User: The target is an XRE family transcriptional regulator from Pseudomonas: MRHLVITGFYPDEKQDDSLQFELAVKDYELNQALAQLTESKTLEELEPGELELTEHQVRQVADLLKIDFPDGLEYFIGARAGA

The starting binder is a nanobody, numbered sequentially along its chain: EVQLVESGGGVVQPGRSLRLSCAASGFIFSRALMHWVRQAPGKGLEWIGWILSNGRTEYNPSLKSLVTISRDDSTNTLYLQMNSLRAEDTAIYYCARRRRRPTDPSGGYWGKGTLVTVSS

Computed backbone of the complex, before any changes:
Amino acid sequence: MRHLVITGFYPDEKQDDSLQFELAVKDYELNQALAQLTESKTLEELEPGELELTEHQVRQVADLLKIDFPDGLEYFIGARAGA
Amino acid sequence: EVQLVESGGGVVQPGRSLRLSCAASGFIFSRALMHWVRQAPGKGLEWIGWILSNGRTEYNPSLKSLVTISRDDSTNTLYLQMNSLRAEDTAIYYCARRRRRPTDPSGGYWGKGTLVTVSS
Repeated sequence: MRHLVITGFYPDEKQDDSLQFELAVKDYELNQALAQLTESKTLEELEPGELELTEHQVRQVADLLKIDFPDGLEYFIGARAGA
Repeated sequence: EVQLVESGGGVVQPGRSLRLSCAASGFIFSRALMHWVRQAPGKGLEWIGWILSNGRTEYNPSLKSLVTISRDDSTNTLYLQMNSLRAEDTAIYYCARRRRRPTDPSGGYWGKGTLVTVSS
């Protein structure tokens, strides 16, 4: 089953694209809420690839998931296929 | 200056395989996250997949069984292997380095593209 992963990377100026943050969201209801929050779509309607989250969206996602995202990173969300 | 140059495109028959290359310069390739993207005639951009600096890949689910992305950090080259090509795979194929801020209309660094035409 499809699920969302949030990834964090340094800004381009650092010239280091190594993965700095990764959170896989496995709960189905949270994934539907994330898809609606970030793209106004259902989980099944999401386009492939990575969407960069705006600063506002990062705050909304943090509130939804009840987590803190490290400062200084750019965050993305993308769908992954289930095993 | 960042440069990405795709090659390996051309006319191929349906059912064949093709390997595209992307020569990179002007940045530390071994630390870069790289993408392959394509655009069929009259269509929008379609993400194919990405490869992290550590070699881990993720693919567009609709293409996952048909494509493989790899990298050679010693030659600063990104590869796209495509198998069982079909007419709908006709497109311009681009390699791209991770996009910058979303307000940038170009959205990152892109190559010029290489045309693949799948035709009898």

Advisor: All structures and binding effects here are computed estimates that would need testing by experiment.

User: Binder R31, in CDR1, rests against target D16 and shares a backbone hydrogen bond with D17. If we introduce R31→K, should we expect an improvement?

Advisor: Yes, improvement is expected, making this design the current lead. Lysine keeps both contacts, while binder R98 loses a salt bridge to target E74. These contacts don't explain the gain.

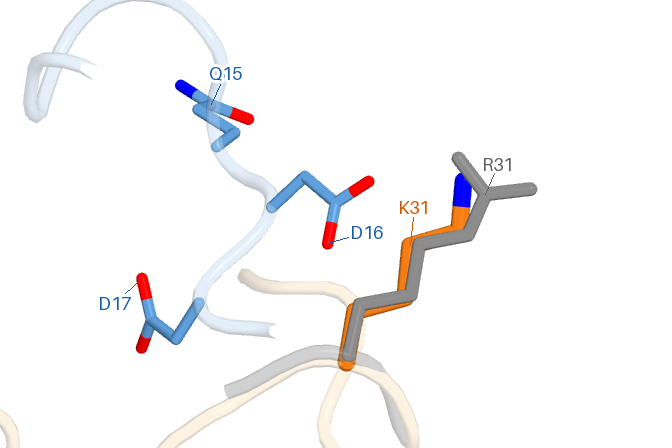
R31→K beside target Q15, D16 and D17, with the old side chain gray, the new one orange and target residues blue. Here and below, any dashes link polar atoms that lie close in one sampled model; the text goes by what most predictions agree on, which may be fewer bonds.

User: Binder E58, in CDR2, lies against target R80 and forms a salt bridge with it. Is E58→Q worth it?

Advisor: Probably not; binding is predicted to fall. No reliable pose emerges. Glutamine is similar in size but neutral, which suggests that the negative charge facing target R80 matters.

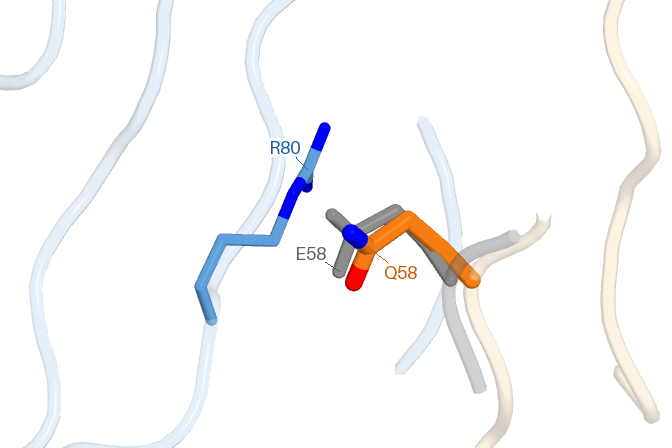
E58→Q beside target R80.

User: E58→W/R101→Q replaces that same glutamate along with CDR3's R101, which pairs with target E39 and touches E50, sharing a backbone hydrogen bond. Stronger binder, weaker binder or no change?

Advisor: A far weaker binder is predicted, with no dependable pose. Both mutations remove a charge pair, and tryptophan adds bulk, but their effects can't be separated.

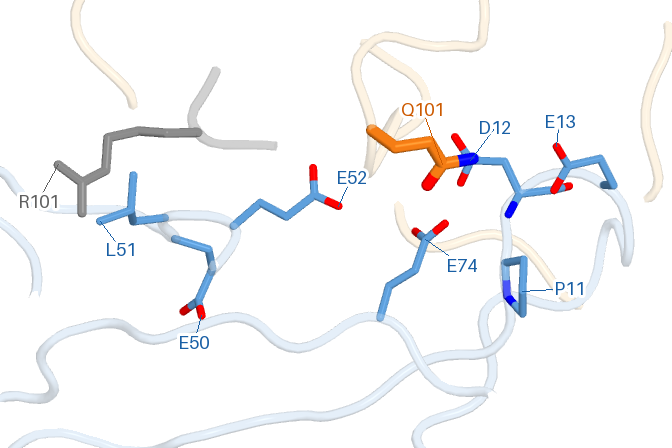
R101→Q, with the variant laid onto the earlier design's pose, near target D12, E50 and E52.

User: Binder K31 contacts target D16 and D17, and CDR2's R56 forms a salt bridge with target E22. If the current lead acquires K31→R/R56→N, which way does binding move?

Advisor: Downward in the prediction, and the pose is uncertain. This design undoes the favorable lysine and removes the charge facing target E22, so either mutation could contribute.

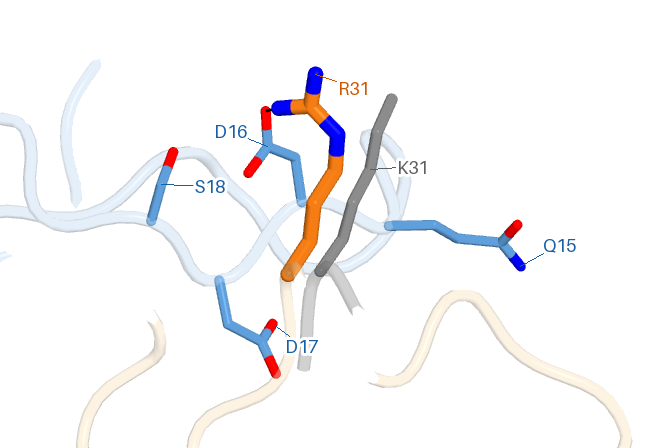
K31→R near target Q15, D16, D17 and S18.

User: Binder W50, in CDR2, sits against target F9, while binder R56 pairs with target E22. Does W50→V/R56→N bind more tightly than the current lead?

Advisor: No, it is predicted to bind far less tightly, and it can't be placed with confidence. Valine probably can't fill the space of tryptophan's ring, and asparagine can't form a salt bridge. How the loss divides between them is unknown.

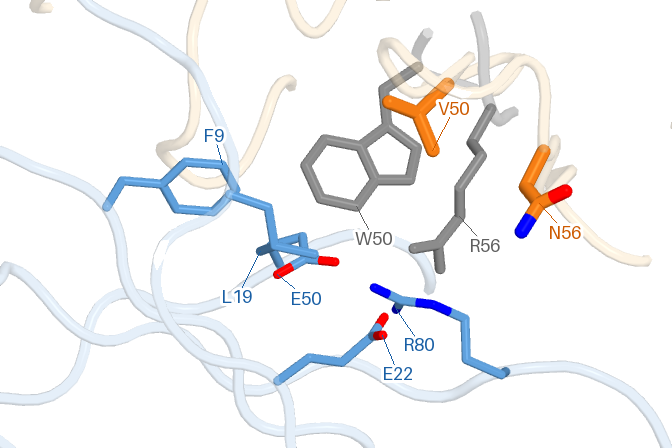
W50→V/R56→N among target F9, L19, E22, E50 and R80.

User: Binder R97, in CDR3, forms a salt bridge with target D17. What would you expect R97→H to do to binding, if anything?

Advisor: It is expected to weaken it. Histidine only grazes target D17. Being shorter and mostly uncharged at neutral pH, it is probably a poor partner for the aspartate.

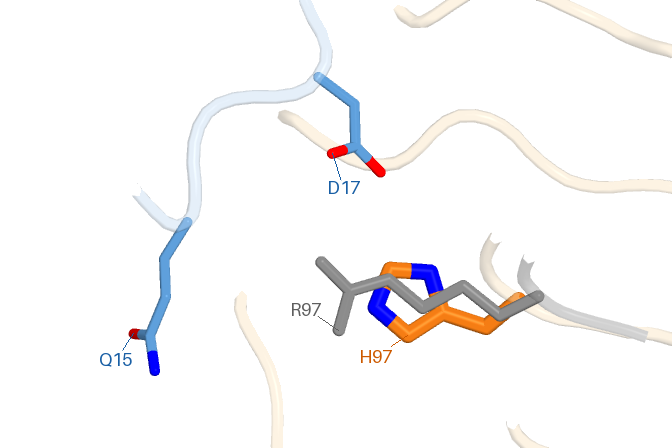
R97→H beside target Q15 and D17.

User: If we instead replace that partner of target D17 through R97→Y, should the binder improve?

Advisor: No, expect a decline. There is no trustworthy pose to inspect, but the histidine and tyrosine results together suggest that a polar ring can't substitute for arginine's reach and positive charge.

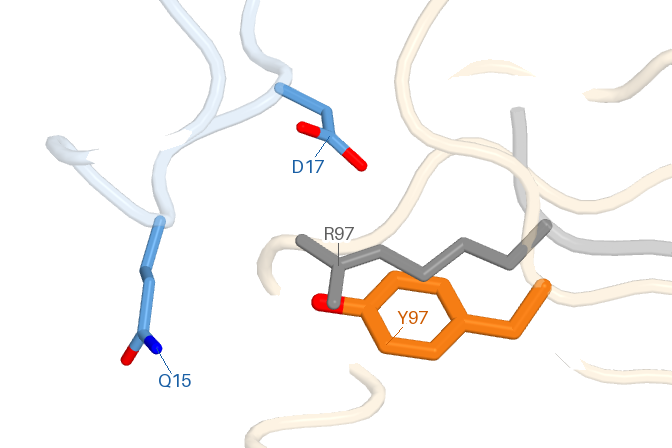
R97→Y beside target Q15 and D17.

User: I'm thinking about S53→N/R101→G. Binder S53, in CDR2, just brushes target S18, and binder R101 engages target E39 and E50. Worth it?

Advisor: Probably, yes. A gain is predicted, and both mutations enter the current lead. Binder N53 settles against target S18, while binder G101 loses the salt bridge and backbone bond and only skims target E50. Asparagine's extra length may improve the fit, or glycine may let CDR3 rearrange, but neither is tested alone.

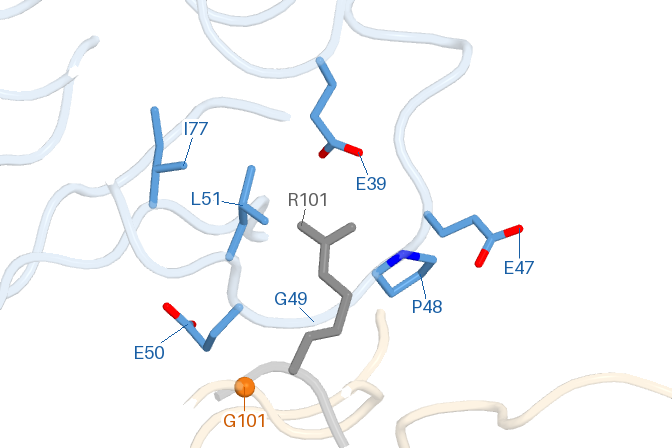
R101→G near target E39, E50 and L51.

User: R56→G replaces the binder's salt bridge partner for target E22. Which bin: stronger, weaker or no change?

Advisor: Weaker, by the prediction. Glycine makes no lasting target contact, and binder L52 loses touch with target L19. As a single mutation, this suggests that the arginine contributes through its charge pair and perhaps by steadying CDR2.

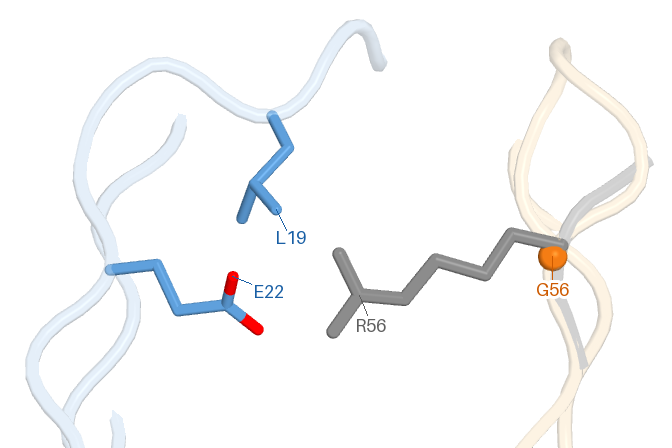
R56→G near target L19 and E22.

User: In the current lead, CDR3's R98 only lightly touches target F9, D12 and F76. Supposing we make R98→V, where does binding go?

Advisor: Most likely downward, according to the prediction. Valine has no consistent contact with the target. The faint contacts lost explain little, but in the starting design this arginine pairs with target D12, D17 and E74, so its charge may still count.

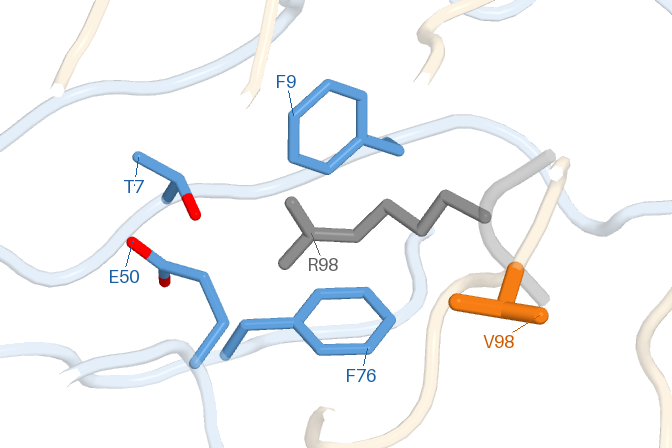
R98→V near target T7, F9, E50 and F76.

User: Next along CDR3, R99 forms a salt bridge with target D12. Does the R99→I design bind more tightly than the current lead?

Advisor: Yes, far more tightly in the prediction, and it becomes the current lead. Isoleucine itself hardly reaches target F76. Elsewhere, binder P102 now rests on target L51 and binder Y109 hydrogen-bonds to target D12, although binder R56 comes close to the like-charged target R80. The benefit is probably indirect: replacing one of several consecutive arginines with a branched, nonpolar residue may help the loop sit better.

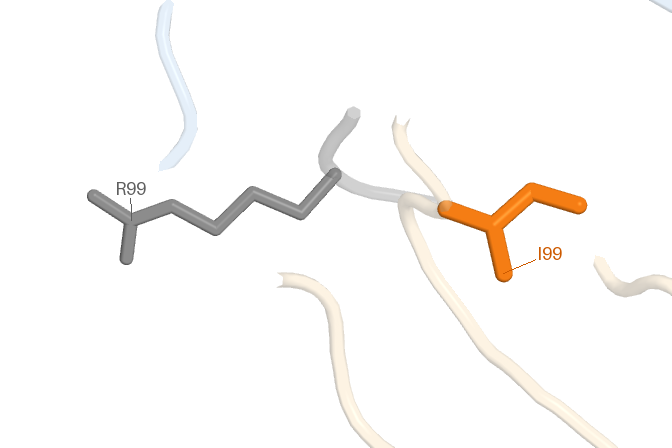
R99→I, with the old binder laid onto the new pose and no target residue close enough to draw.

User: Binder R100, also in CDR3, now holds target E52 through a salt bridge and a backbone hydrogen bond. What should R100→N do to binding strength?

Advisor: It is predicted to weaken it greatly. Asparagine keeps no stable contact. Binder R98 also loses its hydrogen bond to the backbone of target Y10, and binder P102 leaves target L51. The unfavorable approach of binder R56 to target R80 disappears too, evidently without compensating. The arginine at 100 seems to anchor the surrounding loop.

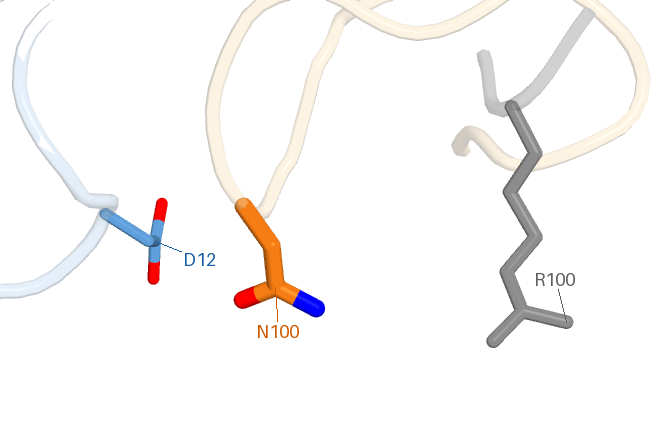
R100→N, with the old binder laid onto the new pose, near target D12.

User: Binder R98 now forms salt bridges with target D12, D17 and E74 and bonds to the backbone of Y10. With R98→K, should we expect an improvement?

Advisor: No, a decline is expected. Lysine keeps only the packing and salt bridge with target D12. Binder P102 again loses target L51, and binder R56 moves away from target R80. Charge alone appears insufficient: arginine's broad, flat tip can engage several partners more readily than lysine's single amine.

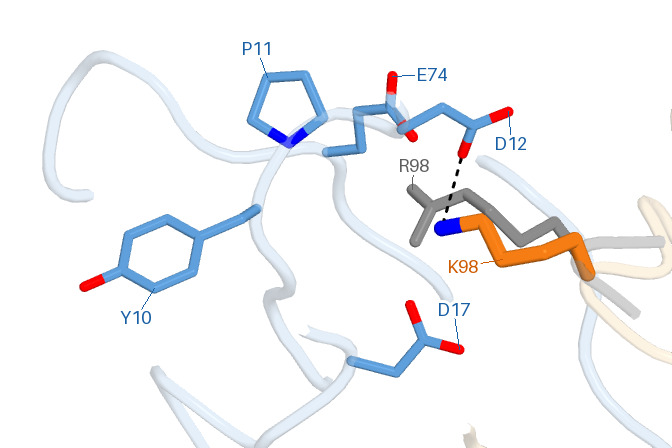
R98→K among target Y10, P11, D12, D17 and E74.

User: Binder F27, in CDR1, grazes target Q15, and binder N53 lies against target S18. Is F27→I/N53→R worth making?

Advisor: Not for binding; no real change is expected, so the current lead stays. Binder R53 keeps touching target S18, hydrogen-bonds to it and pairs with target D16. Binder I27 has no steady contact, its neighbor I28 meets target Q15, and binder L52 loses target L19. Gains and losses may cancel, so an added salt bridge is no guarantee of progress.

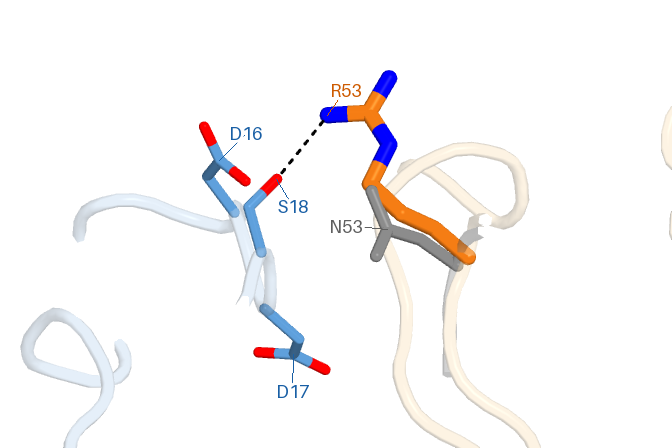
N53→R beside target D16, D17 and S18.

User: I28→S/R98→Y changes a CDR1 residue that skims target Q15 and the arginine engaging target Y10, D12, D17 and E74. Stronger, weaker or unchanged?

Advisor: Much weaker, as computed, with no reliable pose. Losing the arginine is a plausible cause, given the valine and lysine results there, but the serine may contribute too.

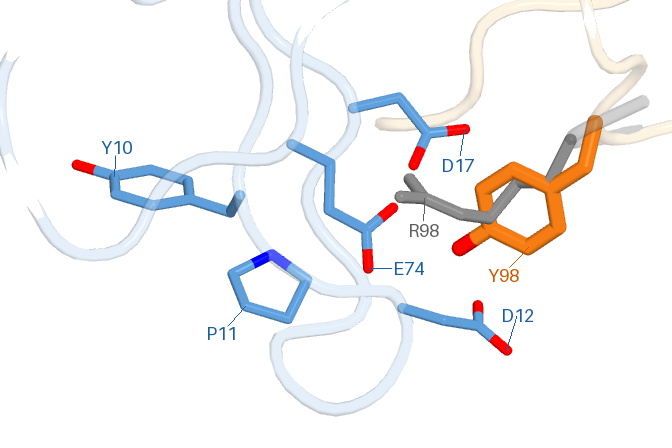
R98→Y, with the variant laid onto the earlier design's pose, among target Y10, D12, D17 and E74.

User: Binder K31 contacts target D16 and D17, while binder G101 brushes target E50 and L51. If the current lead acquires K31→R/G101→R, which direction does binding take?

Advisor: The predicted direction is downward. Binder R31 keeps the backbone bond to target D17 but loses D16. Binder R101 pairs with target E39 and touches L51, yet sits near the positive target K41, and binder P102 comes off target P48 and L51. Repulsion and poorer loop packing may outweigh the salt bridge, though arginine at 31 is already the less favored choice on its own.

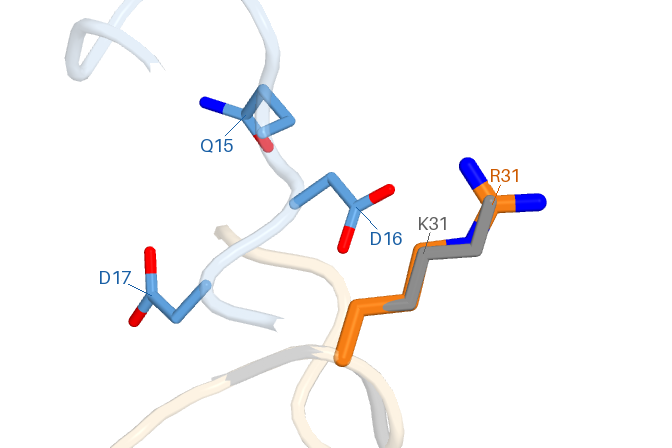
K31→R beside target Q15, D16 and D17.

User: Binder A32, in CDR1, scarcely touches target D17, and binder R56 pairs with target E22 while lying near R80. Does A32→K/R56→K bind more tightly than the current lead?

Advisor: No, far less tightly, as modelled. Binder K32 forms salt bridges with target D12 and D17, bonds to the D12 backbone and lies against Q15 and D17. However, binder R97 loses its bridge to target D17, binder Y109 loses its bond to target D12, and binder K56 hardly reaches target E22. Binder N53 trades packing for a hydrogen bond at target S18. The lysine at 32 may be displacing existing partners while the one at 56 falls short, but neither effect is isolated.

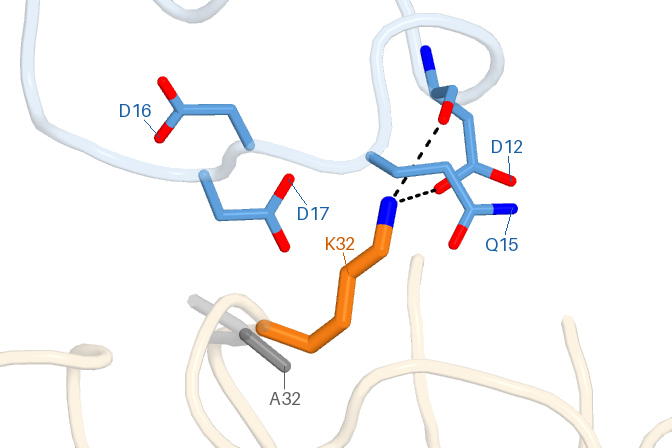
A32→K among target D12, Q15, D16 and D17.

User: Which design is best overall, and what does this target want from a binder?

Advisor: The best carries R31→K/S53→N/R99→I/R101→G and is predicted to bind far better than the start, with a confidently modelled interface: EVQLVESGGGVVQPGRSLRLSCAASGFIFSKALMHWVRQAPGKGLEWIGWILNNGRTEYNPSLKSLVTISRDDSTNTLYLQMNSLRAEDTAIYYCARRIRGPTDPSGGYWGKGTLVTVSS

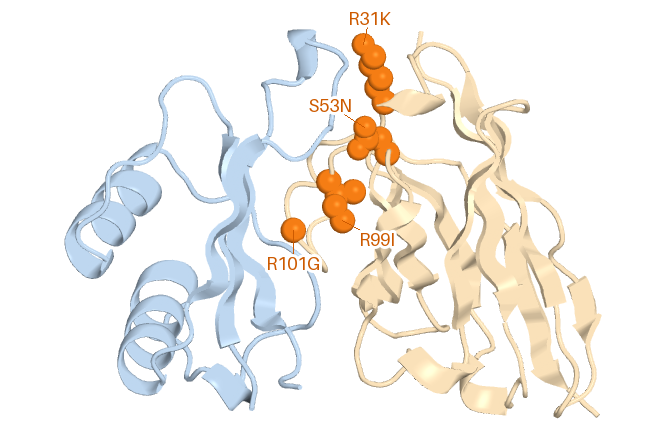
The whole final complex, target pale blue and binder pale orange, with side chains that differ from the start as orange spheres.

The predictions favor arginines placed precisely against this acidic surface: binder R97 at target D12 and D17, binder R98 at those residues and target E74, binder R100 at target E52, and binder R56 at target E22. They also favor a negative charge at binder position 58, facing target R80, and lysine over arginine at binder position 31.

Around these charges, binder L33 and L52 provide nonpolar cover for target F9, binder N53 meets target S18, and binder Y109 hydrogen-bonds to target D12. Binder W47, W50, N60, P61 and P102 line the target loop from P48 to L51.

More positive charge is not automatically favored. In CDR3, the predictions prefer isoleucine to arginine at 99, and glycine at 101 when accompanied by N53. They argue against shortening or neutralizing the anchoring arginines and, more tentatively, against shrinking binder W50 or adding a lysine beside target aspartates that already have partners.